Q: The target is gamma-glutamylcyclotransferase from Arcticibacterium luteifluviistationis.

Target sequence: MSLLFVYGTLMKKYKPNEWSAFLQKNATYVGEASVEGKLYRIDFYPGLVKAEGTVYGEVYKLHEPELVLPRLDDYEDFRPDNLDDSLYLRENVEVKMLHNQKKKTSLIYYFNKSVKYYSEITSGRFSPL

Starting nanobody, numbered sequentially along the chain: DVQLVESGGGLVNPGGSLRLSCAASGRTISTDSMGWFRQAPGKEREFVVAISRTGSTHDAVSLEGRFTISRDNAKNTVYLQINSLRPEDTAVYYCASRKASPSFAKLSPGIAEYWGQGTLVTVSS

A model of the two together, with the target as the first chain:
């Protein structure tokens, strides 16, 4: 069973796009959750880094992770054979479900470049614009 | 050693059009994410448009679709077509690249790996 926590353009509450449609077709929405970290606006998409703070997002249960994850890895530019060059890193993280406060292990994409060029989204919630 | 060299800048009238070129050397750009940025005097460098290795593009929404990127892999070159030029488009325009295979080009100042020297576009007011 593979859960995925998304906090940006893949969320169903973000405006529809090819990749959120792909996720919704290949996964079941589980609910809203939070994770420890800080959120930055990279462009029209955000980046989450490990830090003290709270970031909010959505959790999905992937139907066929072995088929879905390579496509998401391409979108996020996660390069398992070259971690240093990756734009995002896919890792496991503990998330906390908002409706019942239960903790779950989920996959997440962490931003893997410096955030010095970008502004923090201090609310921890990426806004669909 | 990798070089990106922009050309085609100059003085233009409002409402006009301009095509910028970015010739790459030292690496074949056919698998790279390529993009254009601009920097107006006293402002931070901002994203304009990018193109993936597969030809998918995206642009800054605030630019209202007036900026179009294309690539010619045979010439190892990318282009920026700028239409309906306005005085606020006056800036130094930079070509940028990132070695990447993603089907969607994500570029920003902190992500780009190679930069050109820039070419100045001046739109008369």
């Amino acid at each position: 069973m593979s859960l995925l926590f998304v906090y940006g353009t893949l969320m169903k509450k973000y405006k529809p796009n090819e990749w959120s449609a792909f996720l919704q077709k290949n996964a079941t929405y589980v609910g809203e959750a939070s994770v420890e970290g800080k959120l930055y606006r990279i462009d029209f998409y955000p980046g989450l880094v490990k830090a003290e703070g709270t970031v909010y997002g959505e959790v999905y249960k992937l139907h066929e992770p072995e088929l879905v994850l390579p496509r998401l890895d391409d979108y996020e530019d996660f390069r398992p054979d070259n971690l240093d060059d990756s734009l995002y890193l896919r890792e496991n993280v503990e998330v906390k479900m908002l409706h019942n406060q239960k903790k779950k292990t989920s996959l997440i994409y962490y931003f893997n470049k410096s955030v010095k060029y970008y502004s923090e989204i201090t609310s921890g919630r990426f806004s669909p614009l | 050693d990798v070089q990106l060299v922009e050309s085609g800048g100059g003085l233009v009238n409002p409402g006009g059009s301009l095509r910028l070129s970015c010739a790459a050397s030292g690496r074949t750009i056919s698998t790279d994410s390529m993009g254009w940025f601009r920097q107006a005097p006293g402002k931070e460098r901002e994203f304009v448009v990018a193109i993936s290795r597969t030809g998918s593009t995206h642009d800054a929404v605030s630019l209202e679709g007036r900026f179009t990127i294309s690539r010619d892999n045979a010439k190892n070159t990318v282009y920026l077509q700028i239409n309906s030029l306005r005085p606020e488009d006056t800036a130094v325009y930079y070509c940028a690249s990132r070695k990447a295979s993603p089907s969607f080009a994500k570029l920003s100042p902190g992500i780009a790996e190679y930069w050109g020297q820039g070419t100045l576009v001046t739109v008369s007011s």

A: All structures and outcomes here are a model's predictions, plausible but unconfirmed by measurement.

Q: What does p.Arg98Lys + p.Pro102Ser + p.Ile111Thr do in the binder's CDR3?

A: Predicted affinity falls sharply, so the starting design remains the parent, the best so far. In it, Arg98 forms a salt bridge with target Asp77, while Pro102 and Ile111 rest against target Asp74 and Leu87. The variant cannot be placed reliably, leaving it unclear which contacts suffer.

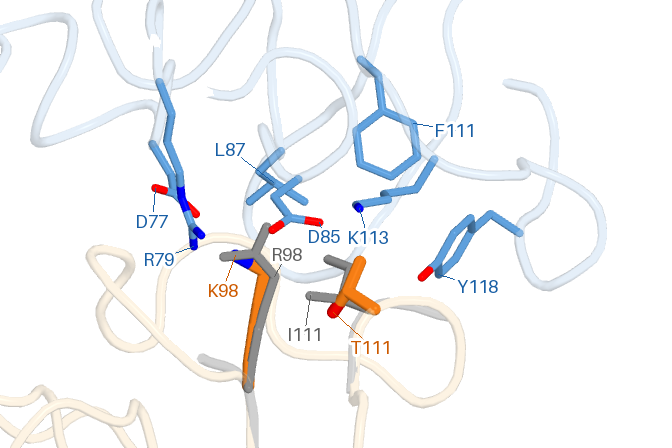
Substitutions p.Arg98Lys + p.Ile111Thr overlaid on the parent's pose, with old side chains gray, new ones orange and target residues, including Asp77 and Leu87, blue. The close-ups each come from a single predicted structure, whose polar contacts are dashed; the description keeps to bonds found in a majority of the models.

Q: And p.Gly110Trp, in the same loop?

A: Predicted affinity is lower, and the parent stays. Gly110 only grazes target Tyr118. Tryptophan may be too bulky there, though the variant has no dependable pose to show it.

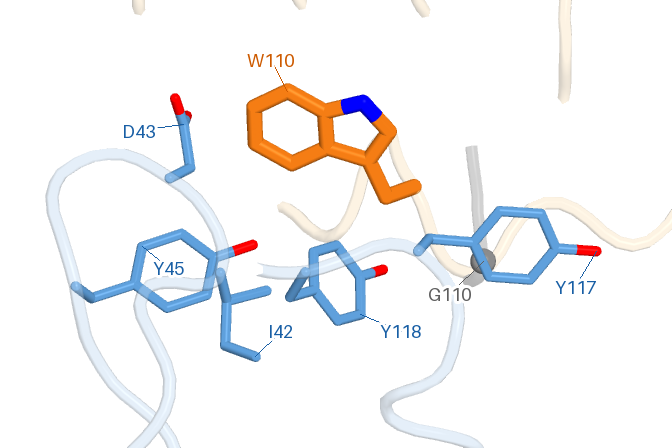
Substitution p.Gly110Trp overlaid on the parent's pose, near target Tyr117 and Tyr118.

Q: What about p.His58Phe + p.Lys99Glu + p.Gly110His?

A: Predicted affinity rises greatly, making this the parent. In CDR2, His58 lies against target Phe44, whereas Phe58 also reaches Asn17, Trp19 and Tyr75, a largely aromatic patch that plausibly suits a nonpolar ring. His110 gains packing with target Tyr117 and Tyr118, and Glu99 keeps the backbone hydrogen bond to target Arg79 while bringing a complementary charge. The credit cannot be divided among the three.

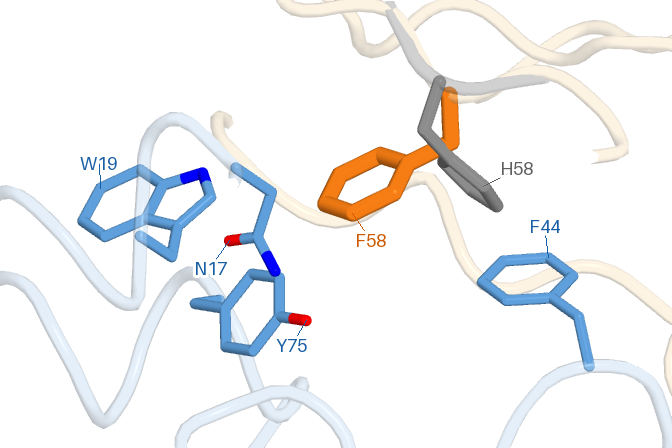
Substitution p.His58Phe beside target Asn17, Trp19, Phe44 and Tyr75, with the old binder overlaid on the new pose.

Q: How does p.Phe104Ser fare in CDR3?

A: Predicted affinity is much higher, and the substitution is carried forward. Serine keeps the contact with target Asp77 but gives up packing with Leu87 and a backbone hydrogen bond to Asp74. Elsewhere, binder Ser56 and Ser103 gain hydrogen bonds to target Trp19 and Asp74, and framework Phe47 meets target Asp43. Removing the ring may let the wider interface settle.

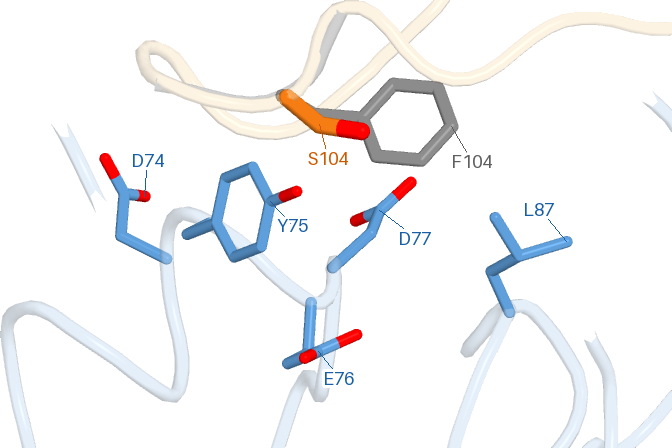
Substitution p.Phe104Ser with target Asp74, Asp77 and Leu87.

Q: What follows from p.Leu107Val?

A: Predicted affinity is essentially unchanged, so the parent stands. Leu107 hydrogen-bonds to target Tyr45 through its backbone, while valine only brushes Asp43 and Tyr45, and binder Ser104 loses contact with target Asp77. These differences seem to matter little.

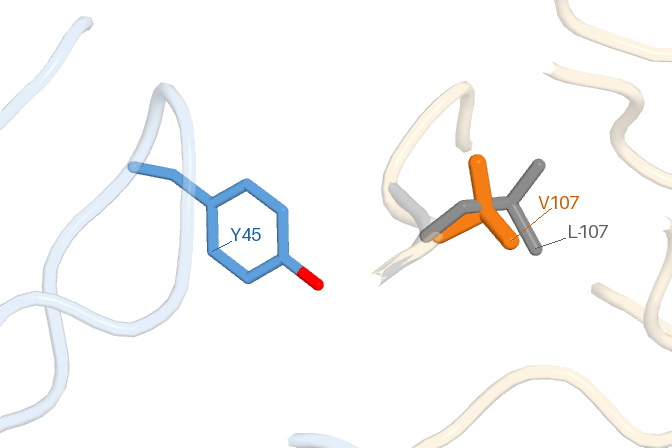
Substitution p.Leu107Val beside target Tyr45.

Q: And p.Ala100Leu + p.Pro102Ser + p.Lys106Asn?

A: This round brings a large fall in predicted affinity and is set aside. Lys106 touches target Tyr45, Tyr75, Leu87 and Tyr88 and pairs with Glu76; the shorter, neutral asparagine retains only Tyr45 and Leu87. That may contribute, but residue 102 also trades target Asp74 for Asp77, and binder Glu99 loses a salt bridge with target Arg79. Residue 100 remains peripheral.

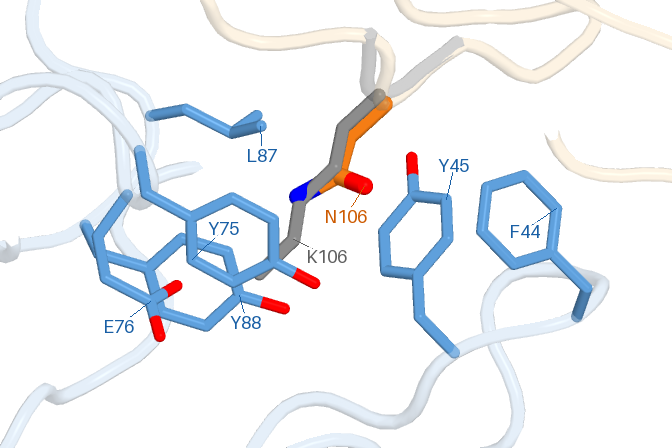
Substitution p.Lys106Asn among target Tyr45, Tyr75, Glu76, Leu87 and Tyr88.

Q: What happens with p.Pro102Gly + p.Ser103Tyr + p.Lys106Arg?

A: Predicted affinity is far lower, and none is kept. Arg106 preserves lysine's contacts and adds hydrogen bonds to target Tyr75 and Tyr88. However, Gly102 lets go of target Asp74, Tyr103 loses both of serine's hydrogen bonds to it, and binder Ser56 loses its bond to target Trp19. Those losses may outweigh the gains.

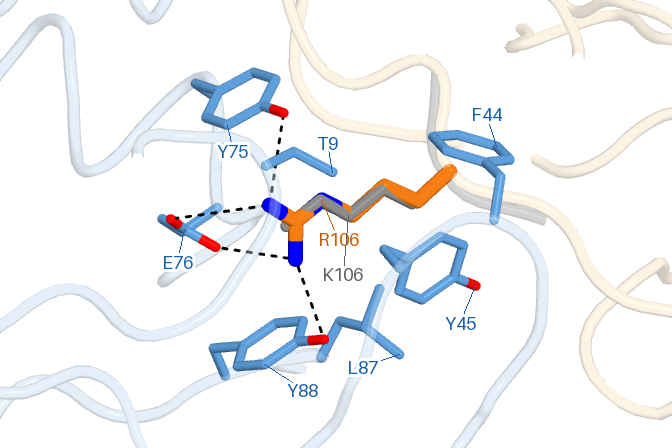
Substitution p.Lys106Arg with target Tyr75, Glu76 and Tyr88.

Q: How about p.Asp59Gln + p.Arg98Val + p.Ser104Thr?

A: Predicted affinity falls steeply, leaving the parent in place. The substitutions remove the charges behind two salt bridges, Asp59 to target Lys15 and Arg98 to target Asp77, and add a methyl group at 104. Lost charge pairing is a plausible cause, but no reliable pose emerges.

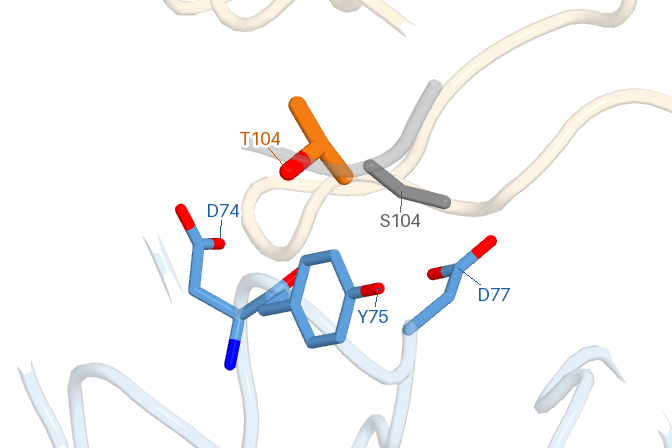
Substitution p.Ser104Thr overlaid on the parent's pose, near target Asp74, Tyr75 and Asp77.

Q: And p.Lys106Tyr + p.Leu107Val + p.Ser108Gly?

A: Predicted affinity rises, and all three enter the parent. Tyr106 replaces the salt bridge to target Glu76 with a hydrogen bond and adds Phe44 to lysine's packing partners, suggesting that a ring with a polar tip suits this aromatic site. Val107 keeps the backbone bond to target Tyr45, while Gly108 gives up serine's contacts with target Ile42 and Tyr118 and only skims Asp43. Binder Ser104 also gains a hydrogen bond to the backbone of target Tyr75. Valine alone made little difference earlier, but the other two substitutions remain unseparated.

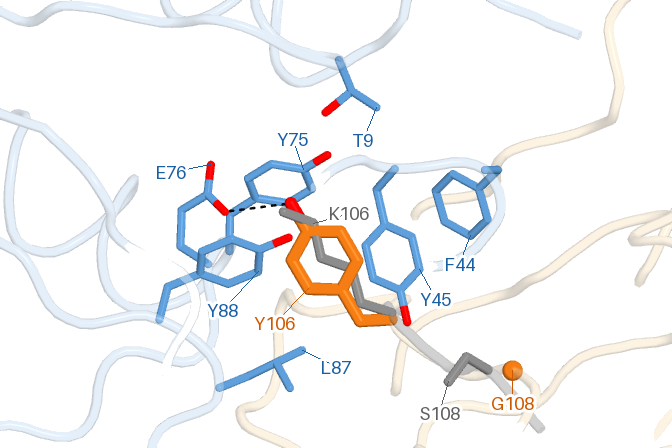
Substitutions p.Lys106Tyr + p.Ser108Gly with target Phe44, Tyr45, Tyr75 and Glu76.

Q: What does p.Ser103Pro do?

A: Predicted affinity is much lower, so serine stays. Ser103 nestles against target Trp19, Asp74 and Tyr75, bonding to Asp74 through both backbone and side chain. Proline has neither a hydroxyl nor an amide hydrogen, which could explain the result, although its placement is uncertain.

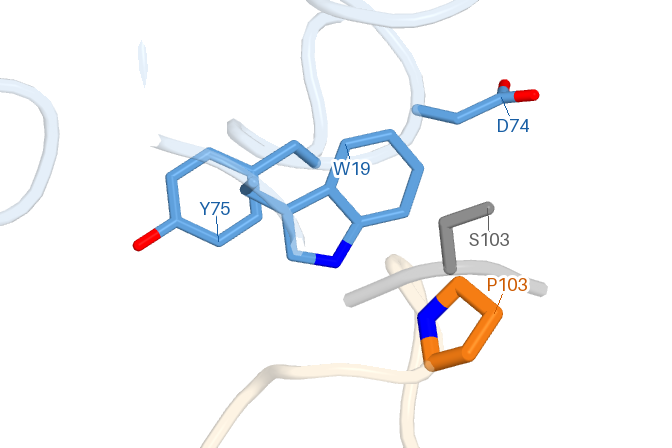
Substitution p.Ser103Pro beside target Trp19, Asp74 and Tyr75.

Q: What of p.Phe58Tyr + p.Pro102Thr + p.Ser104Phe?

A: Predicted affinity falls far below that of the parent, which is retained. The variant adds a hydroxyl to the ring facing target Phe44, replaces the proline against target Asp74 and restores bulk at 104. Its pose is unresolved, but the result fits the earlier preference for Ser104 over phenylalanine.

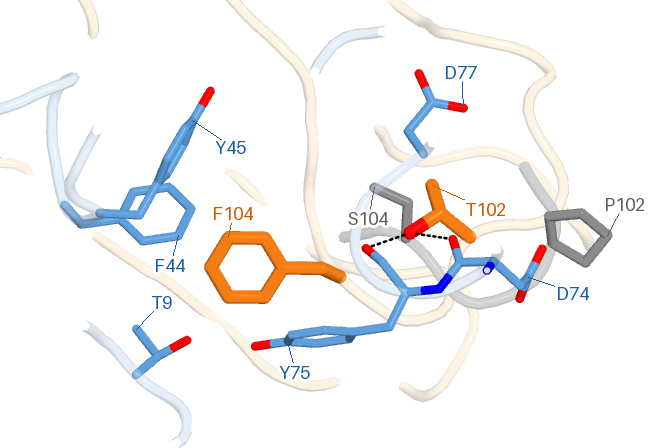
Substitutions p.Pro102Thr + p.Ser104Phe with target Asp74, Tyr75 and Asp77.

Q: And p.Phe58Leu + p.Pro102Ile + p.Ala105Asp?

A: Predicted affinity is far lower, and the parent holds. The Phe58 and Pro102 rings both go, and Ala105, which scarcely reaches target Phe44, becomes charged. Poorer packing or a misplaced charge might be responsible; there is no trustworthy pose to decide.

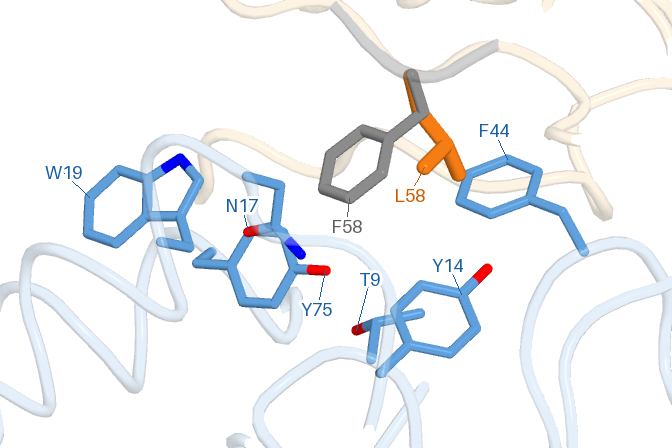
Substitution p.Phe58Leu overlaid on the parent's pose, near target Thr9, Asn17, Phe44 and Tyr75.

Q: How does p.Ser101Ala compare?

A: Predicted affinity falls sharply, so Ser101 is kept. It touches target Asp74 and Asp77, hydrogen-bonding to the latter through backbone and side chain. The variant cannot be positioned with confidence, but since only the hydroxyl is removed, that group appears important.

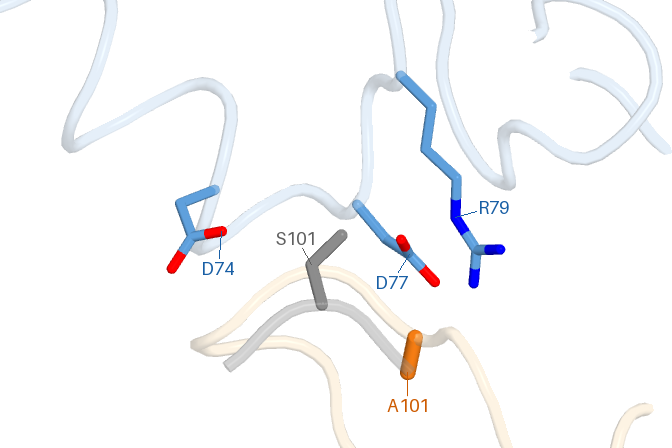
Substitution p.Ser101Ala overlaid on the parent's pose, near target Asp74, Asp77 and Arg79.

Q: What about p.Ser104Arg?

A: Predicted affinity is much lower, and the substitution is dropped. Arginine keeps serine's contacts with target Tyr75 and Asp77, but the binder shifts. Its framework Phe37 and Phe47 leave target Asp43, and its Ser56 loses a hydrogen bond to target Glu18. Bulk at 104 seems to disturb distant contacts, even with a charge that complements the nearby acids.

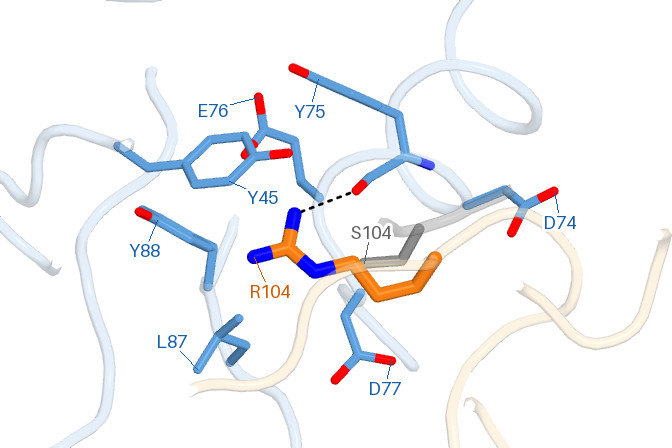
Substitution p.Ser104Arg with target Asp74, Tyr75, Glu76 and Asp77.

Q: And p.Ser56Lys + p.Phe58Trp + p.Tyr106Lys?

A: Predicted affinity falls, and the parent is unchanged. Lys56 swaps hydrogen bonds to target Glu18 and Trp19 for a salt bridge with Glu18, and Trp58 keeps phenylalanine's partners. Lys106 regains the bridge to target Glu76 but loses Phe44, while binder Ser104 parts from target Tyr75 and Asp77. The new charge pairs apparently do not cover the losses.

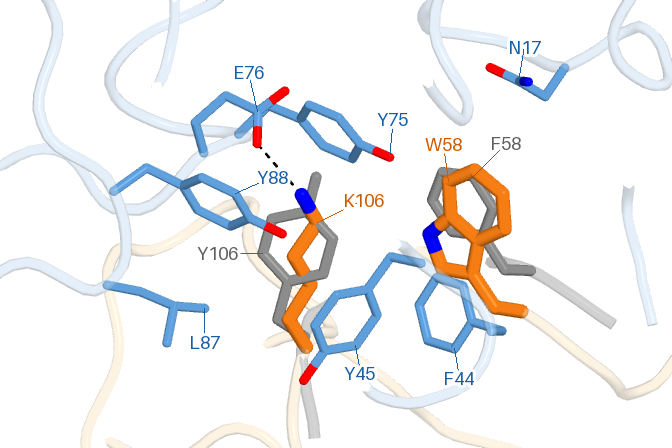
Substitutions p.Phe58Trp + p.Tyr106Lys with target Asn17, Phe44, Tyr75 and Glu76.

Q: What comes of p.Ser103Phe?

A: Predicted affinity falls a long way, and serine remains. Phenylalanine cannot supply the hydroxyl's bond to target Asp74 and may crowd target Trp19 and Tyr75, though its actual contacts are uncertain.

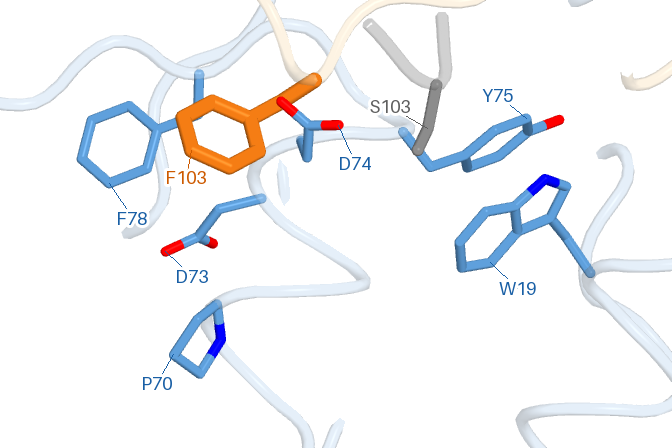
Substitution p.Ser103Phe overlaid on the parent's pose, near target Trp19, Asp74 and Tyr75.

Q: How does p.Asp59Gly + p.Ala100Pro + p.Ser103Leu fare?

A: Predicted affinity is far lower, so none is adopted. Gly59 cannot form the salt bridge with target Lys15, Leu103 lacks the hydroxyl that bonds to target Asp74, and Pro100 constrains the backbone. Any could contribute, and the model settles on no clear pose.

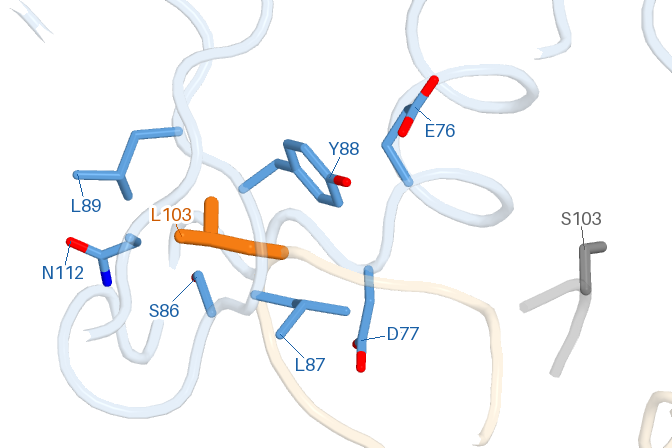
Substitution p.Ser103Leu overlaid on the parent's pose, with target Glu76, Asp77, Leu87 and Tyr88.

Q: Which design is best overall?

A: The parent from the ninth round, carrying p.His58Phe + p.Lys99Glu + p.Phe104Ser + p.Lys106Tyr + p.Leu107Val + p.Ser108Gly + p.Gly110His. Its predicted affinity is far higher than the starting design's, and its interface is modelled with confidence.

Final sequence: DVQLVESGGGLVNPGGSLRLSCAASGRTISTDSMGWFRQAPGKEREFVVAISRTGSTFDAVSLEGRFTISRDNAKNTVYLQINSLRPEDTAVYYCASREASPSSAYVGPHIAEYWGQGTLVTVSS

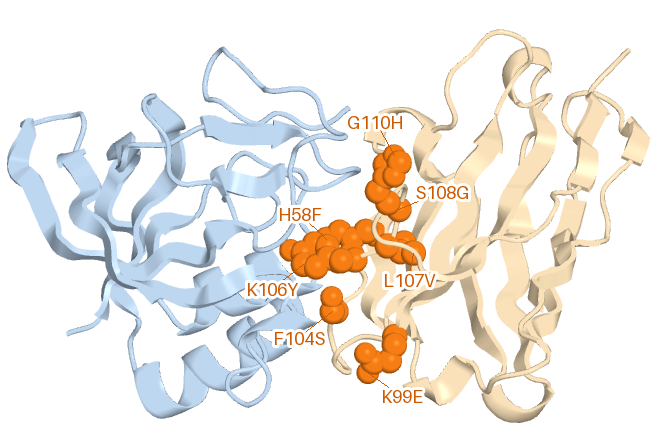
The whole final complex, with the target pale blue, the binder pale orange and side chains that differ from the start as orange spheres.

Q: What does this target want from a binder?

A: The predictions favor small, polar CDR3 residues against target Asp74 to Asp77. Serines at binder positions 101, 103 and 104 have the clearest support, each from single substitutions. They also favor rings against the target's aromatic patches: Phe58 and Tyr106 around target Phe44 and Tyr75, and His110 beside target Tyr117 and Tyr118. Binder Asp59, Arg98 and Glu99 pair with target Lys15, Asp77 and Arg79, and binder Pro102 rests on target Asp74. The preferences for these rings, charges and proline are less certain, since they come from combined substitutions.

The predictions argue against removing the hydroxyls at 101 or 103, placing large side chains at 104 or tryptophan at 110, and gaining a local contact at the expense of the surrounding interface.